Antibody changes at the interface with a bacterial toxin

The target is a bacterial toxin, or possibly one domain of it: MYEWDEDKEARNRAKHRIGFSSVWQFEWDTAVYERDDRYDYGEERFRAFGYIGERPFCLVYTPRGENLRIISLRPMHEKEARRYGISKR

The starting antibody Fv, numbered sequentially along each chain, is: VH: QVQLVESGGGVVKPGGSLRVSCVVSGFTFSSYGMHWVRQAPGKGLEWVSSISRSGRVTNYAESVKGRFTISRDNAKNSLYLQMNSLRAEDTAVYYCARHFLIPGIGGALDPWGQGTLVTVSS VL: QAVVTQPPSVSGAPGQRVIISCTGSGSNNIGNSFVHWYQQLPGTAPKLLIYGDNYRASGVPDRFSGSKSGTSASLAITGLQAEDEADYYCQSNVRNEPRVFGGGTKLTVL

Every structure and binding outcome described here is computed rather than measured.

1. VH R53, in CDR-H2, rests against target loop residue D29, forming a salt bridge and a backbone hydrogen bond with it. If we introduce R53N, what happens to binding? Prediction: binding decreases, so the starting design remains the parent sequence. The mutant has no reliably modelled pose, leaving its contacts unknown. A short, neutral asparagine probably cannot replace the arginine's charge pairing.

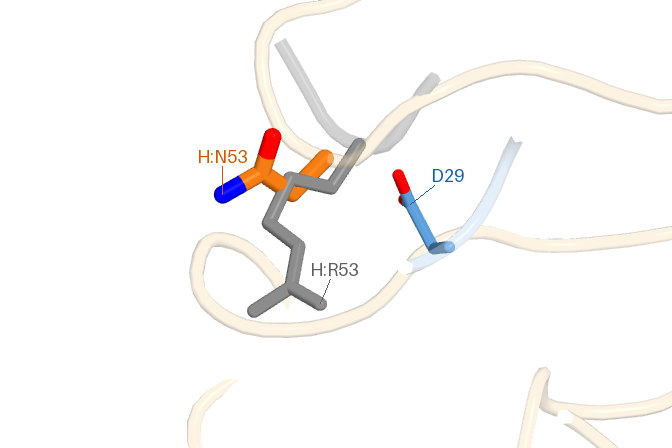
VH R53N near target D29, with the old side chain in gray, the new one in orange and target residues in blue. In every panel, a dashed line is a polar contact in that particular model; the text goes by what most predictions agree on, which may be fewer bonds.

2. VL R95, in CDR-L3, lies against R83 of a target helix, bringing two positive charges together. True or false: R95F strengthens binding. Prediction: false; binding gets weaker, and R95 stays. The mutant cannot be placed on the target with confidence, so contacts offer no explanation. Removing an apparent charge repulsion does not guarantee a gain.

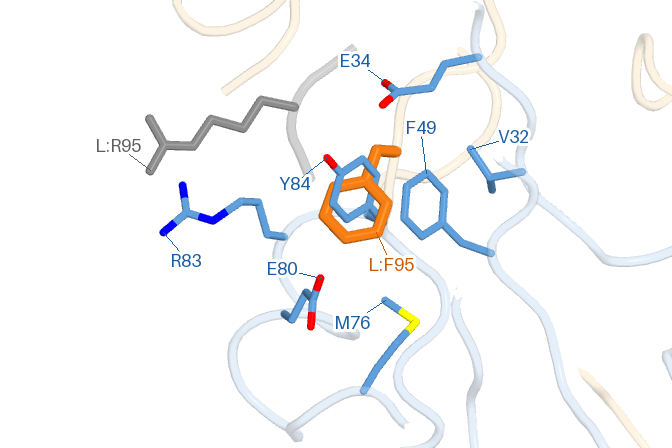
VL R95F, laid onto the parent sequence's pose, with nearby target residues including E80, R83 and Y84.

3. VH H99, in CDR-H3, sits against target D29 and hydrogen-bonds to its backbone. Is H99F a gain-of-affinity change? Prediction: yes, affinity improves, and this mutant becomes the parent sequence. Phenylalanine keeps the contact with D29 but loses the hydrogen bond. That bond seems dispensable here, although the contacts do not explain the gain.

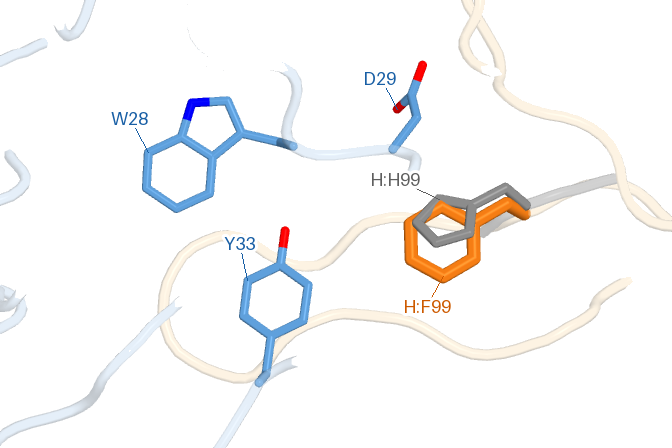
VH H99F with target W28, D29 and Y33.

4. VH I105, in CDR-H3, only grazes target Y33, F46 and Y61. Is the I105V mutant the better binder? Prediction: no, the two are comparable, and I105 is retained. The smaller valine makes no consistent target contact, while VH S52 gains a hydrogen bond to target E27. The isoleucine's light contacts probably contribute little in this setting.

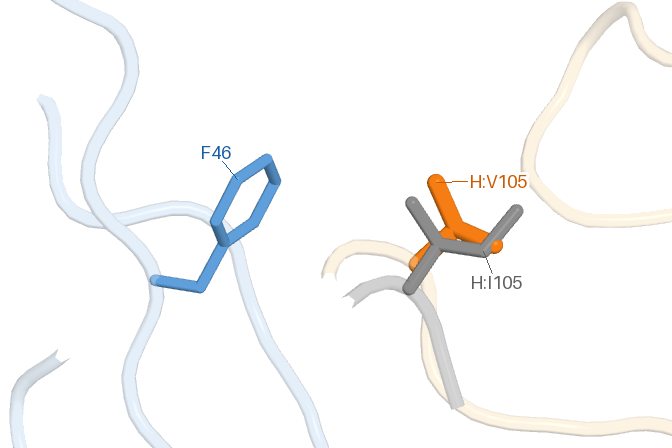
VH I105V with target F46.

5. VH P103, in CDR-H3, has no consistent target contact in the parent sequence. What does P103R do to binding? Prediction: binding increases, and R103 joins F99 in the new parent sequence. The arginine hydrogen-bonds to the backbone of target G65. Its long, polar side chain can plausibly reach a loop that proline cannot, and removing proline may also free the CDR-H3 backbone.

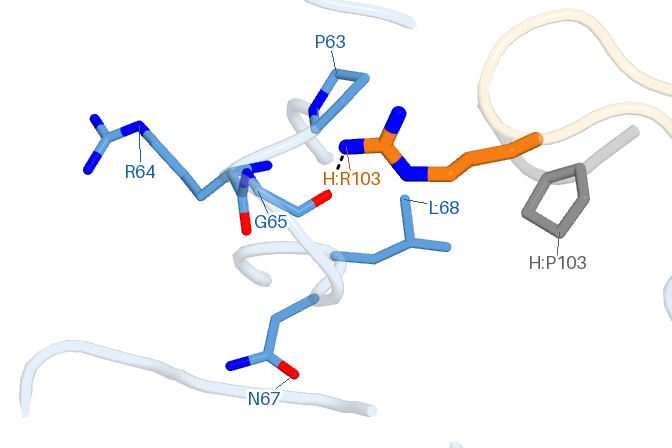
VH P103R with target P63, R64, G65, N67 and L68.

6. VH R103 now supplies that hydrogen bond to target G65. True or false: R103F tightens binding. Prediction: false; binding weakens, so R103 stays. Phenylalanine gives up the bond and settles against target E66, N67 and L68, while VH R56 gains a backbone hydrogen bond to target R89. This largely polar stretch seems to suit a flexible, charged side chain better than a nonpolar ring, despite the added packing.

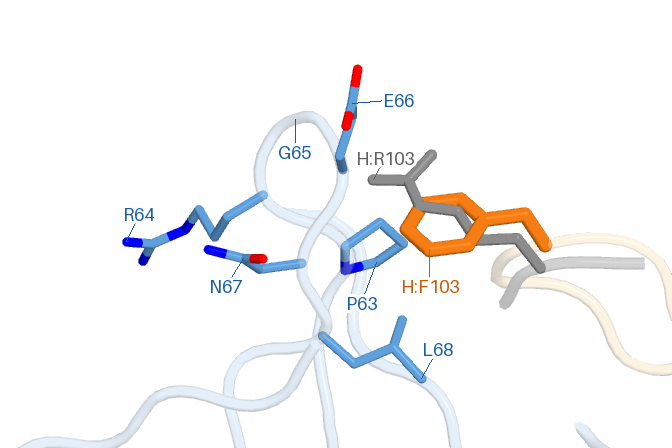
VH R103F with the target segment from P63 to L68.

7. VH F99 presses against target D29. Does F99Y raise affinity? Prediction: no, affinity is about the same, and F99 remains. Tyrosine makes the same contact with D29. Its extra hydroxyl appears to find no partner on the target, which would explain why the two rings behave alike.

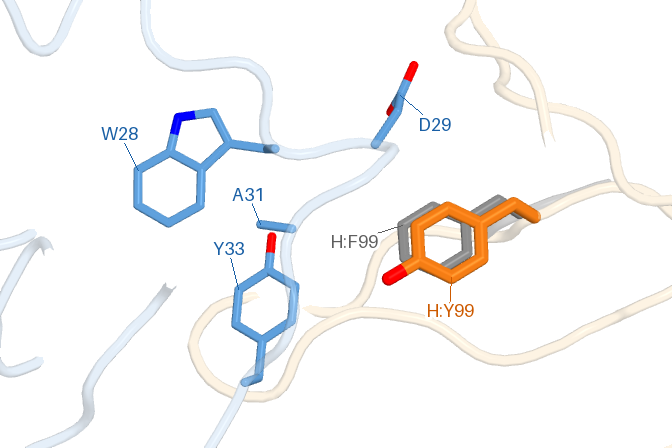
VH F99Y with target W28, D29, A31 and Y33.

8. VH R53 still holds target D29 through packing, a salt bridge and a backbone hydrogen bond. Would the R53W mutant be the better binder? Prediction: no, it is far worse, and R53 is kept. Tryptophan preserves only the backbone bond. With both a small and a bulky neutral replacement faring poorly, the positive charge facing D29 is probably what matters.

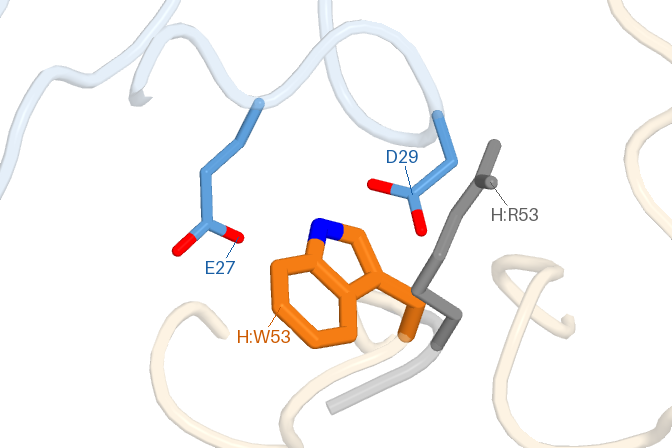
VH R53W with target E27 and D29.

9. VL N96, in CDR-L3, shares a backbone-to-backbone hydrogen bond with target R83. Suppose we introduce N96K: how does binding respond? Prediction: binding decreases, and the parent sequence keeps N96. The hydrogen bond survives, so it cannot account for the difference. One possible cause is the added positive charge near target R82 and R83.

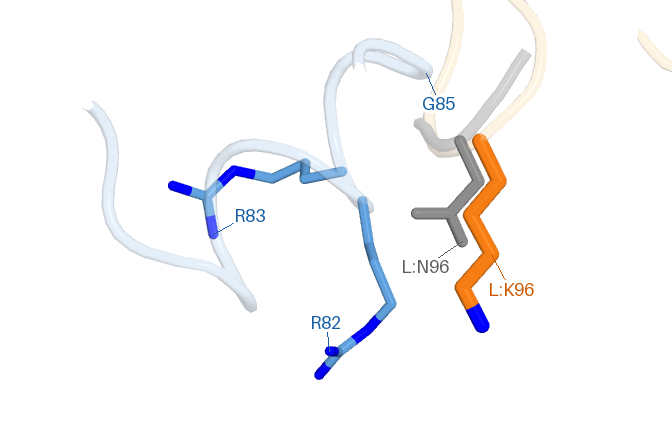
VL N96K with target R82, R83 and G85.

10. VH R56, in CDR-H2, forms a salt bridge with target E27. True or false: R56K strengthens binding. Prediction: false; binding is essentially unchanged, and R56 stays. Lysine merely brushes target E27 and K88. This particular salt bridge may be worth little, or a positive charge in the neighborhood may be enough.

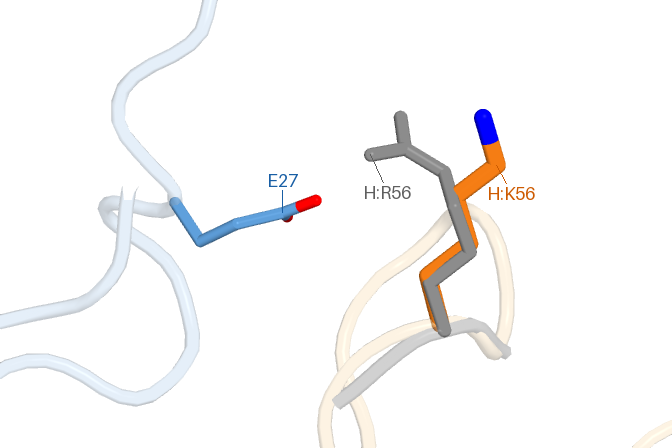
VH R56K with target E27.

11. VH F99 lies against target D29, and F99H would restore the starting residue, now alongside VH R103. Is this a gain-of-affinity change? Prediction: yes, affinity improves greatly, and the mutant becomes the parent sequence. Histidine contacts target D29 and Y33, and VH L101 also meets Y33. VL G52 gains a backbone hydrogen bond to target R35, and VL Y55 a hydrogen bond to target E44. The smaller ring may let both chains seat more closely. Since phenylalanine was favored when VH 103 was proline, the preference at VH 99 appears to depend on the rest of the loop.

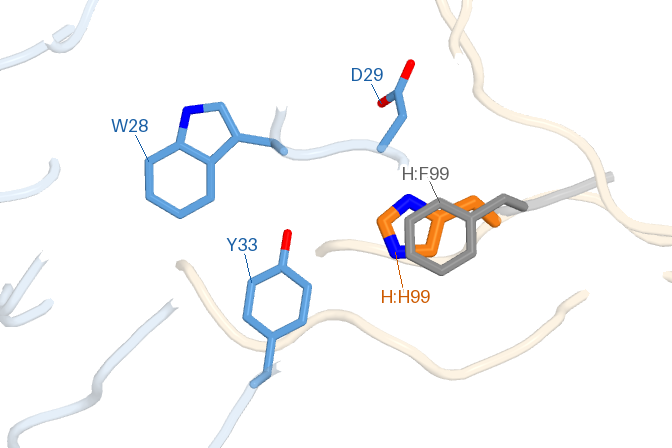
VH F99H with target W28, D29 and Y33.

12. VL G52, in CDR-L2, hydrogen-bonds through its backbone to target strand residue R35. Does the G52S mutant bind better? Prediction: no, it binds worse, so G52 is retained. Serine loses the bond and makes only faint contact with R35. Even a small side chain may disturb the backbone geometry that glycine allows.

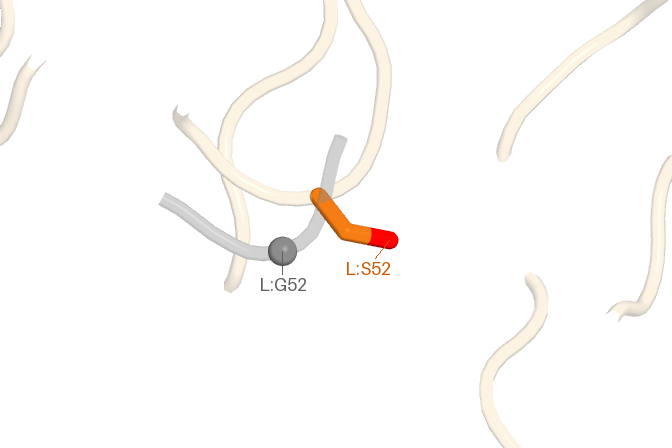
VL G52S, with no target residue close enough to be drawn.

13. VH G106, in CDR-H3, makes only glancing contact with target Y33. What happens to binding with G106A? Prediction: binding falls sharply, and G106 stays. Alanine touches Y33 just as lightly, but contacts shift elsewhere. VH V57 meets target R89 and VH H99 hydrogen-bonds to the backbone of target D29, while VL R95 and VL P98 lose their packing against target R83 and V32, respectively. The added methyl may reshape CDR-H3 enough to unsettle the light chain's fit.

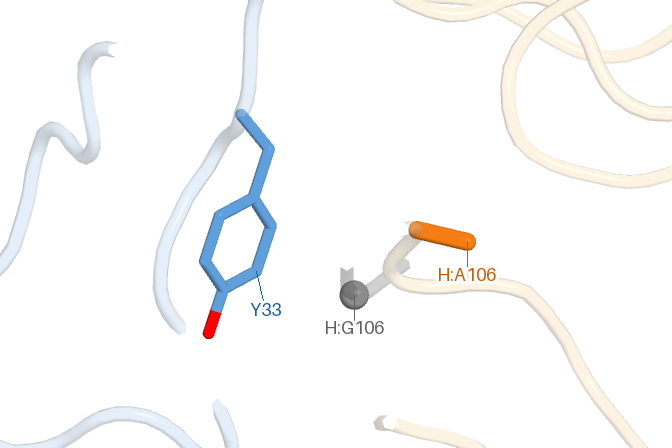
VH G106A with target Y33.

14. VH G104, in CDR-H3, makes a backbone hydrogen bond to target strand residue Y61. True or false: G104R improves binding. Prediction: false; binding gets much weaker, and G104 remains. Arginine keeps the bond and adds packing against target Y61 and L68. VL N93 and VL R99 gain hydrogen bonds to the backbones of target Y33 and A31, respectively, while VH V57 loses contact with target Y51. These contacts do not explain so large a drop, though the loop may need glycine's flexibility or small size.

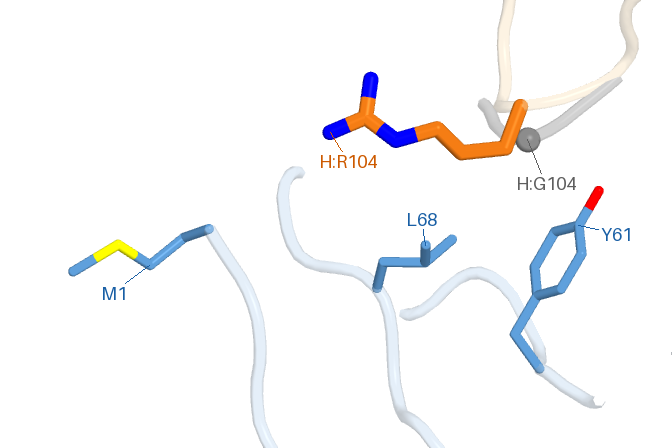
VH G104R with target M1, Y61 and L68.

15. VH Y32, in CDR-H1, just skims target D29. Is Y32N an affinity-raising change? Prediction: no, affinity is about level, and the parent sequence keeps Y32. Asparagine skims D29 in the same way, suggesting that the aromatic ring contributes little to the interface.

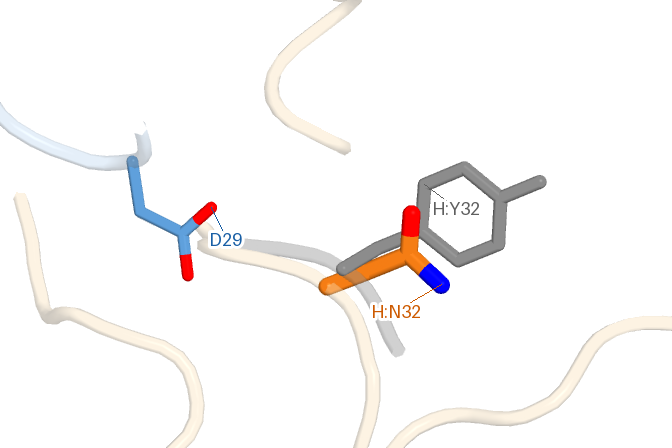
VH Y32N with target D29.

The best design overall is the mutant from step 11: VH: QVQLVESGGGVVKPGGSLRVSCVVSGFTFSSYGMHWVRQAPGKGLEWVSSISRSGRVTNYAESVKGRFTISRDNAKNSLYLQMNSLRAEDTAVYYCARHFLIRGIGGALDPWGQGTLVTVSS VL: QAVVTQPPSVSGAPGQRVIISCTGSGSNNIGNSFVHWYQQLPGTAPKLLIYGDNYRASGVPDRFSGSKSGTSASLAITGLQAEDEADYYCQSNVRNEPRVFGGGTKLTVL

With VH 99 back to histidine, it differs from the start only by VH P103R. It is predicted to bind far better, and its interface is modelled with confidence. R103 has no consistent target contact in this final model, so the benefit may come from the shape of CDR-H3 more than from the earlier bond to target G65.

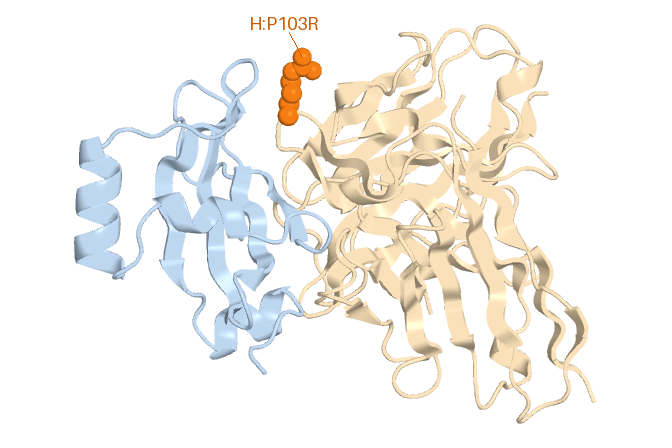
The whole final complex, with the target in pale blue, the binder in pale orange and the side chain that differs from the start as orange spheres.

What does this target want from a binder? At its acidic loop, the predictions favor arginine at VH 53 facing target D29, with either arginine or lysine at VH 56 near target E27. In CDR-H3 they favor arginine at VH 103, paired with histidine at VH 99 against target D29 and Y33. They also favor glycine at VH 104, VH 106 and VL 52, where each larger residue tried lowers predicted binding.

The light chain carries the rest of the modelled interface. VL N32, F34 and D53 engage the target strand from Y33 to R35 through hydrogen bonds, aromatic packing and a salt bridge, though none of these three was varied. Beside target R83, the predictions favor keeping VL R95 and N96, while VH 32 and VH 105 tolerate the smaller residues tried. They argue against a neutral residue at VH 53, phenylalanine at VH 103 or VL 95, lysine at VL 96, and adding side chains to those three glycines, even when new contacts appear.